Client: The target is a DNA-binding helix-turn-helix protein from Mobiluncus mulieris.

Target sequence: MSNAIAVRRVRLADMARKPREIRELDKALSAILKAIWIKSGLLQKDLGDEIGVSQDRISTVLRGLSPIGVGEADALCQALGLDLLPVLAAAEWMVYGQPPEGFTRQEQIDVAALFEAAARYRD

Starting minibinder: MDEEEEEEFLREARELGEEALRKFDSPDVRQRTAYILQLIARHSDLFVPDSDIAERLIADAERAAEEE

Co-folded model of the target and the binder:
Amino acid sequence: MSNAIAVRRVRLADMARKPREIRELDKALSAILKAIWIKSGLLQKDLGDEIGVSQDRISTVLRGLSPIGVGEADALCQALGLDLLPVLAAAEWMVYGQPPEGFTRQEQIDVAALFEAAARYRD
Amino acid sequence: MDEEEEEEFLREARELGEEALRKFDSPDVRQRTAYILQLIARHSDLFVPDSDIAERLIADAERAAEEE
Repeated sequence: MSNAIAVRRVRLADMARKPREIRELDKALSAILKAIWIKSGLLQKDLGDEIGVSQDRISTVLRGLSPIGVGEADALCQALGLDLLPVLAAAEWMVYGQPPEGFTRQEQIDVAALFEAAARYRD
Repeated sequence: MDEEEEEEFLREARELGEEALRKFDSPDVRQRTAYILQLIARHSDLFVPDSDIAERLIADAERAAEEE
């Protein structure tokens, strides 16, 4: 029987509102999401409206200028038609240089496609 | 951010993932669950503000295992 970690702390979001330092994973996530956003043709304002944040926040995150919250990353993935776990795996591959294990053949192909798409948008 | 709350979150995520590892014998599911736990542990500052995301990732691995 699984424990419900998610119910435990909505208040943690309030406590984490102070800006945290941008990490390499944040930059990798932003690069992946930016690459897919460009291919989508969606307006940043429409993405912002869909996930409940301003267009300025979308721009800042996609430019890699601010750390991204995992909830924001998840919402952007849903809006862009992506699954969160392959995106996180591709981002980790970009940071640490190792493809993940434990994924099916199709998932490995999907992760590699995300990894390759993001390469030209990483500083 | 409350360090005790972060430590409790990581403990609960680990317990959830370890329960999945004990229930399921599929090497692929066990490896994916282990990866997810390591991902959460390496990037706890990403997951703590929206802890339901970590739970969902672990639960998705459990559901895949139950299909075996």

Consultant: All structures and shifts in binding discussed here are computed predictions, not experimental observations.

Client: The starting design is our reference until something beats it. The first trial changes the binder by R56A+L57K. What happens?

Consultant: In binder helix 3, R56 forms a salt bridge with target D74, and L57 rests against target L85. The variant is predicted to bind more weakly, with no reliable placement on the target. Alanine cannot keep the bridge and lysine puts charge beside a hydrophobic residue, so either could be responsible.

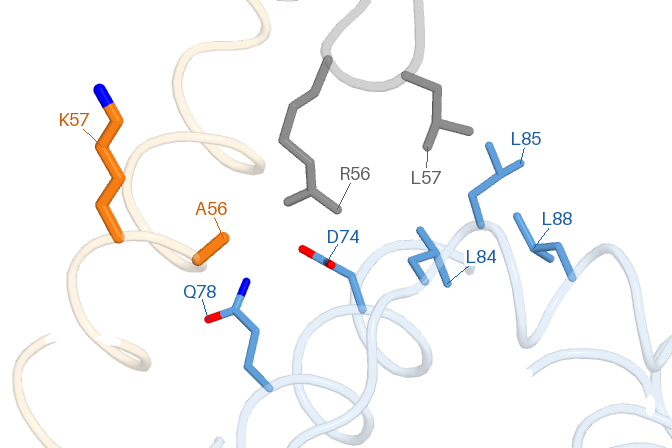
R56A+L57K overlaid on the reference pose near target D74 and L85, with old side chains gray, new ones orange and target residues blue. In every panel, a dashed line is a polar contact in that particular model; the description keeps to bonds found in a majority of the models.

Client: What about E55N, in the same helix?

Consultant: E55 lies against target I5 and A6 and hydrogen-bonds to their backbone. The change is predicted to be harmless but no improvement, so the reference stays. N55 has no lasting contact, and the binder shifts, losing contacts elsewhere with target G71, L85 and G102. That suggests E55's interactions are dispensable.

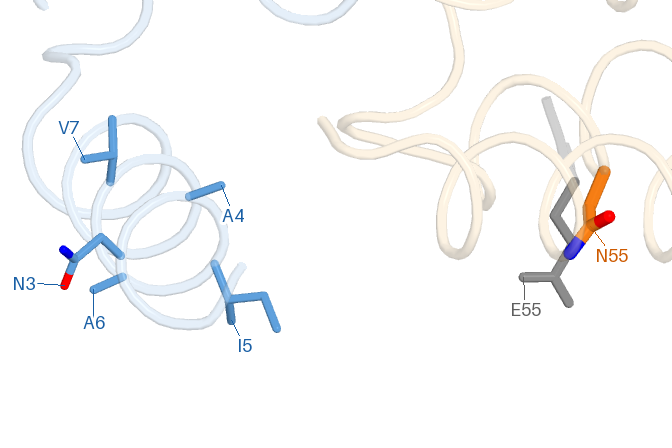
E55N beside target I5 and A6.

Client: How does F47L+V48I fare?

Consultant: In helix 2, F47 touches target V70, while V48 has no regular partner. Binding is predicted to be weaker, and the binder's position becomes uncertain. Leucine may fill the ring's space poorly despite being hydrophobic, though V48I could also contribute.

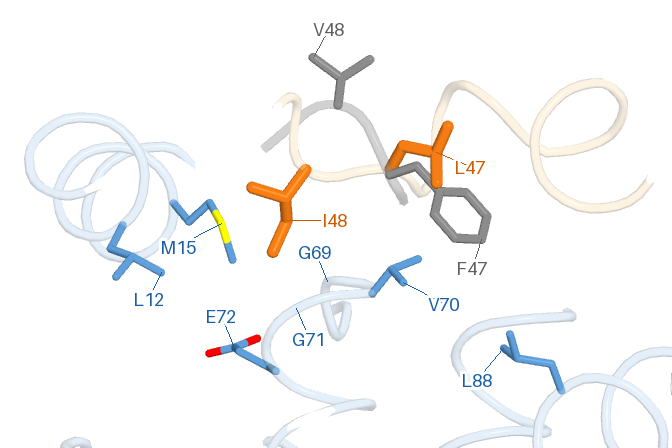
F47L+V48I near target V70 and L88.

Client: And I53Y?

Consultant: I53, in helix 3, sits against target V70 and D74. The change is predicted to be harmful, and no dependable arrangement of the complex emerges. A long aromatic side chain probably does not fit where the compact isoleucine does.

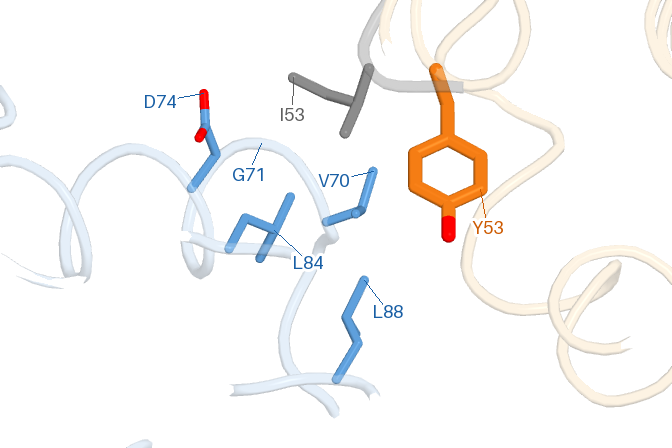
I53Y overlaid on the reference pose near target V70 and D74.

Client: What does F9Y+H43V do?

Consultant: F9 in helix 1 touches target I5. H43 in helix 2 contacts target L25, E92 and Y96, with a hydrogen bond to E92. This variant is predicted to bind more weakly and cannot be placed with confidence. Valine cannot form that bond, a plausible cause, but the trial does not separate it from F9Y.

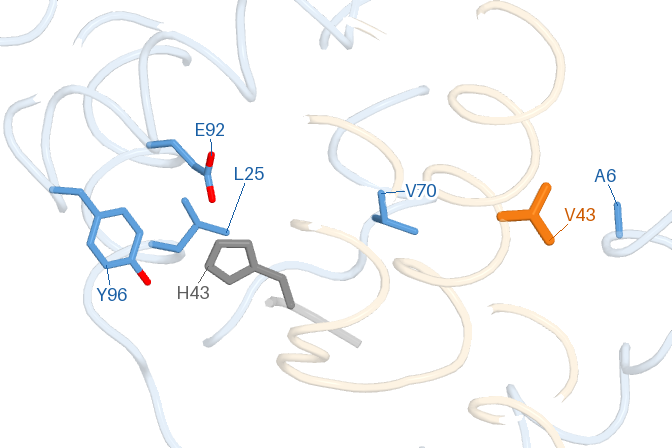
H43V overlaid on the reference pose among target L25, E92 and Y96.

Client: How about E5A+Q31A?

Consultant: E5 in helix 1 grazes target R8 and L12, and Q31 in helix 2 rests on target G102. Predicted binding is about the same, so the reference stands. A5 has no stable contact, A31 only brushes G102, and binder R42 gains contact with target Y96. Neither original side chain seems essential here.

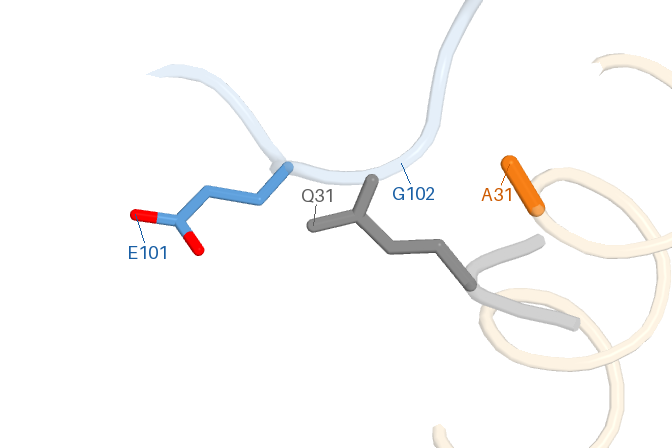
Q31A beside target E101 and G102.

Client: What comes of E12D+Y35D+F47V?

Consultant: E12 in helix 1 touches target I5, and F47 touches target V70. Y35 in helix 2 nestles against target A89, P100 and F103 and hydrogen-bonds to target E92. The combination is predicted to be harmful, leaving the binding geometry unresolved. Removing aromatic rings and putting a charge into a nonpolar patch could both hurt, but no single change can be blamed.

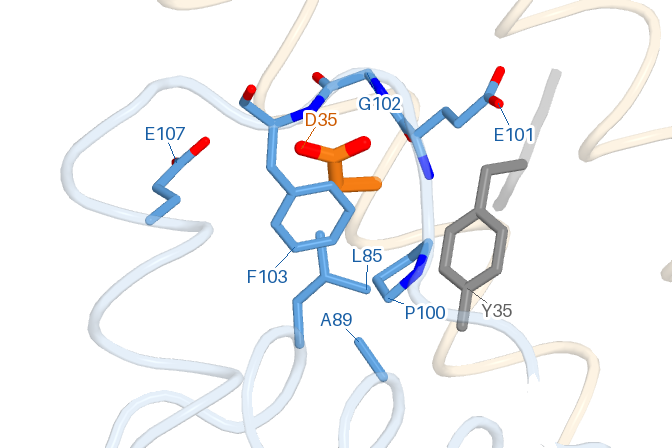
Y35D overlaid on the reference pose near target A89, P100 and F103.

Client: And A13V?

Consultant: A13, in helix 1, just brushes target I5. The variant is predicted to bind more tightly and becomes the reference. V13 has no persistent target contact. Binder R32 trades target L85 for G102, and binder R42 gains target Y96. Binder Q31 loses G102, and Y35 loses its hydrogen bond to target E92. Valine may adjust how the binder's helices pack, but the contacts do not clearly explain the gain.

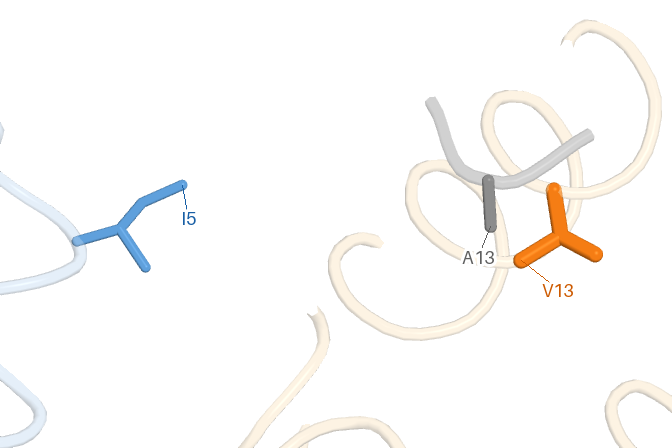
A13V near target I5.

Client: With V13 carried forward, what does D45T do?

Consultant: D45, in helix 2, forms salt bridges with target R20 and R23. The variant is predicted to bind far more weakly, with no trustworthy placement. Neutral threonine cannot replace those bridges, so negative charge beside these arginines probably matters.

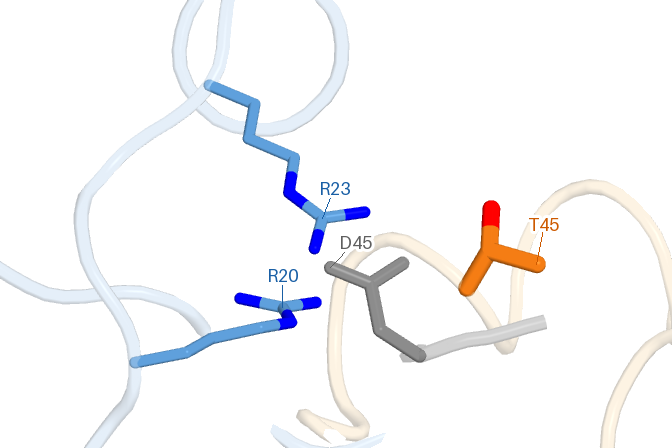
D45T beside target R20 and R23.

Client: What about E5D+R42V+F47Q?

Consultant: E5 has no steady partner, and F47 touches target V70. R42 in helix 2 lies against target E92 and Y96, forming a salt bridge with E92. Together the changes are predicted to be very harmful, and the bound position is unclear. Losing the bridge and making position 47 polar are both plausible causes.

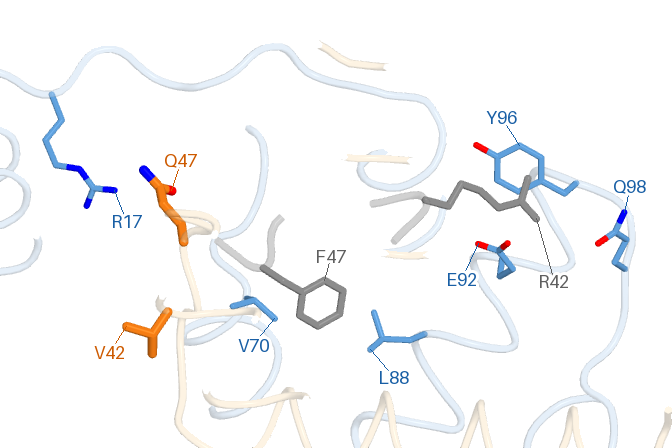
R42V+F47Q overlaid on the reference pose near target V70, E92 and Y96.

Client: And R32H+R42H?

Consultant: R32, also in helix 2, touches target G102 and F103 and pairs with target E107, while R42 pairs with target E92. Predicted binding is much weaker, without a convincing pose. Histidine is shorter and mostly uncharged at neutral pH, so it likely sustains neither salt bridge. Which loss matters more is unknown.

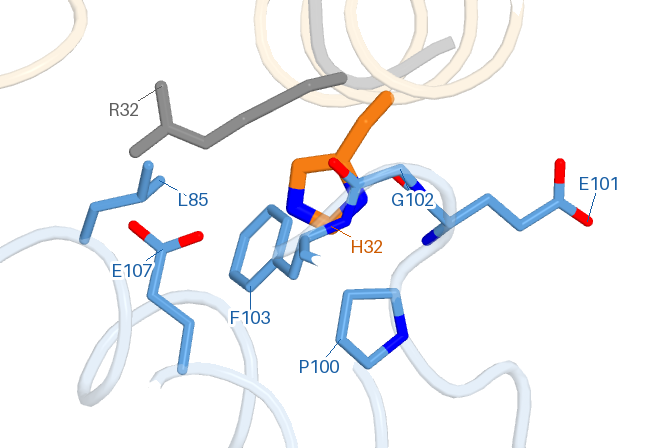
R32H overlaid on the reference pose near target G102, F103 and E107.

Client: How does Q38E+L39Y turn out?

Consultant: In helix 2, Q38 skims target Q98 and L39 rests against target L88. The pair is predicted to be harmful. E38 holds no contact, while Y39 touches target L88 and E92 and hydrogen-bonds to the L88 backbone. Binder Y35 regains its bond to E92 and L46 reaches target L29, but binder R32 and R42 lose target G102 and Y96, respectively. The larger ring may displace its neighbors, or the added acid may repel E92. New hydrogen bonds do not guarantee improvement.

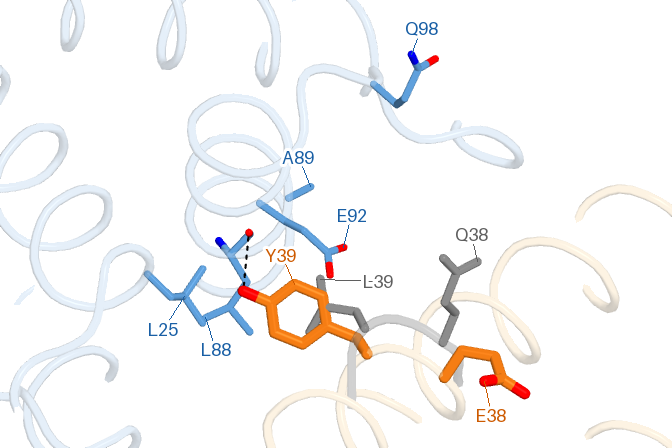
Q38E+L39Y near target L88, E92 and Q98.

Client: What happens with I53N?

Consultant: I53 still sits against target V70 and D74. The variant is predicted to bind far more weakly, and its placement is uncertain. Asparagine is similar in size but polar. Taken with I53Y, this suggests the site needs both a compact shape and a hydrophobic surface.

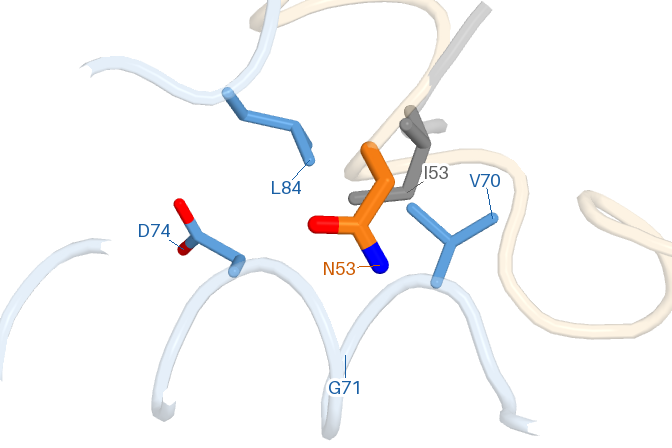
I53N beside target V70 and D74.

Client: And D28L+L46F?

Consultant: Near opposite ends of helix 2, D28 grazes target G102 and L46 touches target V70. The pair is predicted to be helpful and joins the reference. L28 lies against target G102 and F103, and F46 reaches target L29, V70 and L88. Binder R32 loses F103, D50 loses V70, and D45 loses its bridge to target R20. Broader hydrophobic contact probably outweighs those losses, though neither change can be credited alone.

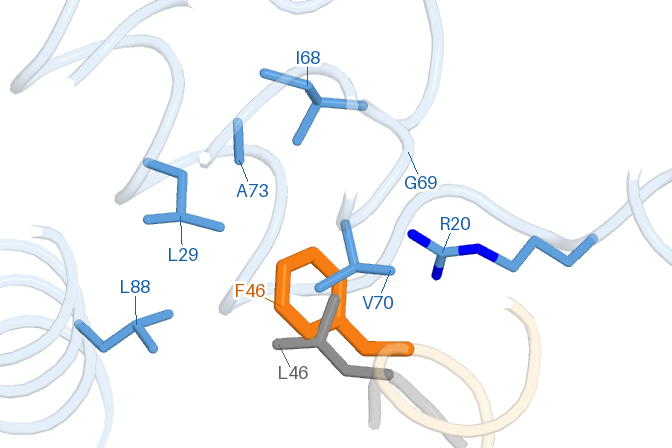
L46F among target L29, V70 and L88.

Client: From that reference, what does E55Q+R56K give?

Consultant: E55 now has no lasting target contact, and R56 bridges to target D74. The variant is predicted to bind more weakly. Q55 remains unengaged, K56 keeps the bridge, and binder Y35 gains a hydrogen bond to target E92. These contacts do not explain the decline.

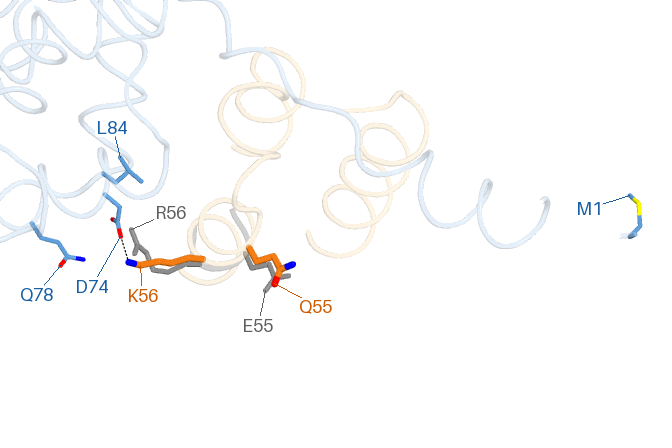
E55Q+R56K near target D74 and Q78.

Client: What about Y35F+A61I?

Consultant: Y35 lies against target A89, P100 and F103, while A61 in helix 3 has no regular partner. This variant is predicted to bind far more tightly and becomes the reference. F35 keeps those contacts and adds target E92, while I61 has no steady target contact. Binder Q31 now touches and hydrogen-bonds to target E101, and F46 reaches target L25. Dropping a hydroxyl that had no steady bond to the target may let the ring settle better, or isoleucine may improve internal packing. The trial cannot distinguish these.

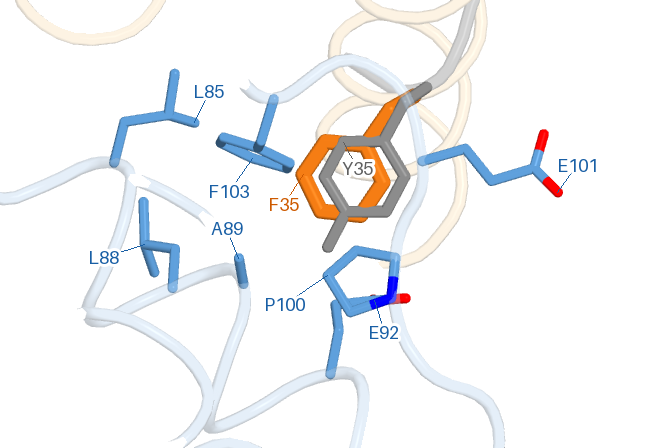
Y35F among target A89, E92, P100 and F103.

Client: And F46E+P49E+E66R?

Consultant: F46 contacts target L25, L29, V70 and L88. P49, at the end of helix 2, brushes target R11, and E66 in helix 3 has no stable contact. The combination is predicted to be helpful and is kept. E46 gives up the hydrophobic contacts to lie against target R20 in a salt bridge. E49 still only brushes R11, and R66 stays unengaged. Binder D50 gains a hydrogen bond to the backbone of target G71, while F47 loses contact with target L88. Position 46 seems able to use either the hydrophobic patch or the nearby arginine, although replacing proline or reversing the charge at 66 could also supply the gain.

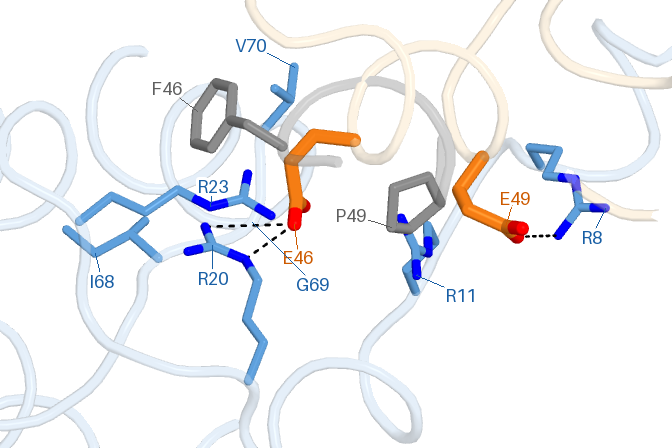
F46E+P49E near target R11, R20 and V70.

Client: Which design is best overall?

Consultant: The one carrying A13V+D28L+Y35F+L46E+P49E+A61I+E66R. It is predicted to bind far more tightly than the start, with a confidently modelled interface.

Its sequence: MDEEEEEEFLREVRELGEEALRKFDSPLVRQRTAFILQLIARHSDEFVEDSDIAERLIADIERAAREE

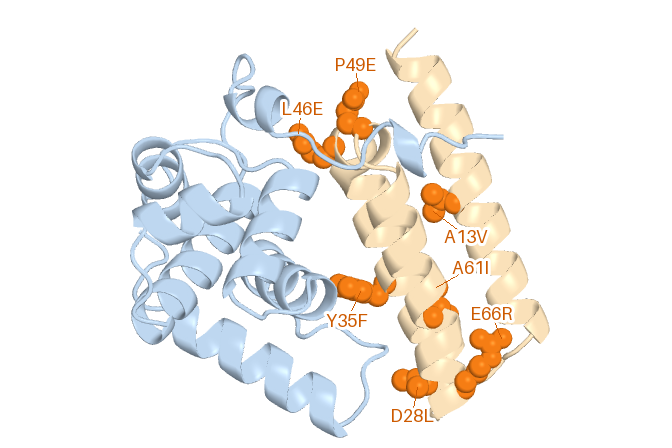
The whole final complex, with the target pale blue, the binder pale orange and side chains that differ from the start as orange spheres.

Client: So what does this target want from a binder?

Consultant: The predictions favor a hydrophobic face on helices 2 and 3, edged with complementary charges. Binder position 35 suits an aromatic ring against target A89, P100 and F103, and position 53 suits a compact hydrophobic residue against target V70. Binder L28, I36, L39, F47 and L57 extend that face, while Q31 and H43 hydrogen-bond to target E101 and E92, respectively.

Around it, they favor acids at binder 45 and 46 facing target R23 and R20, though phenylalanine at 46 also appears in an improved design. Arginines at binder 32, 42 and 56 pair with target E107, E92 and D74, respectively. Valine at binder 13 is predicted to help, apparently indirectly.

The clearest things to avoid are losing the acid at 45 and putting a bulky aromatic or polar residue at 53. Less certainly, because those changes come in combinations, the predictions disfavor shortening the arginines, removing the rings at 35, 43 or 47, enlarging 39, or placing charge at 35 or 57.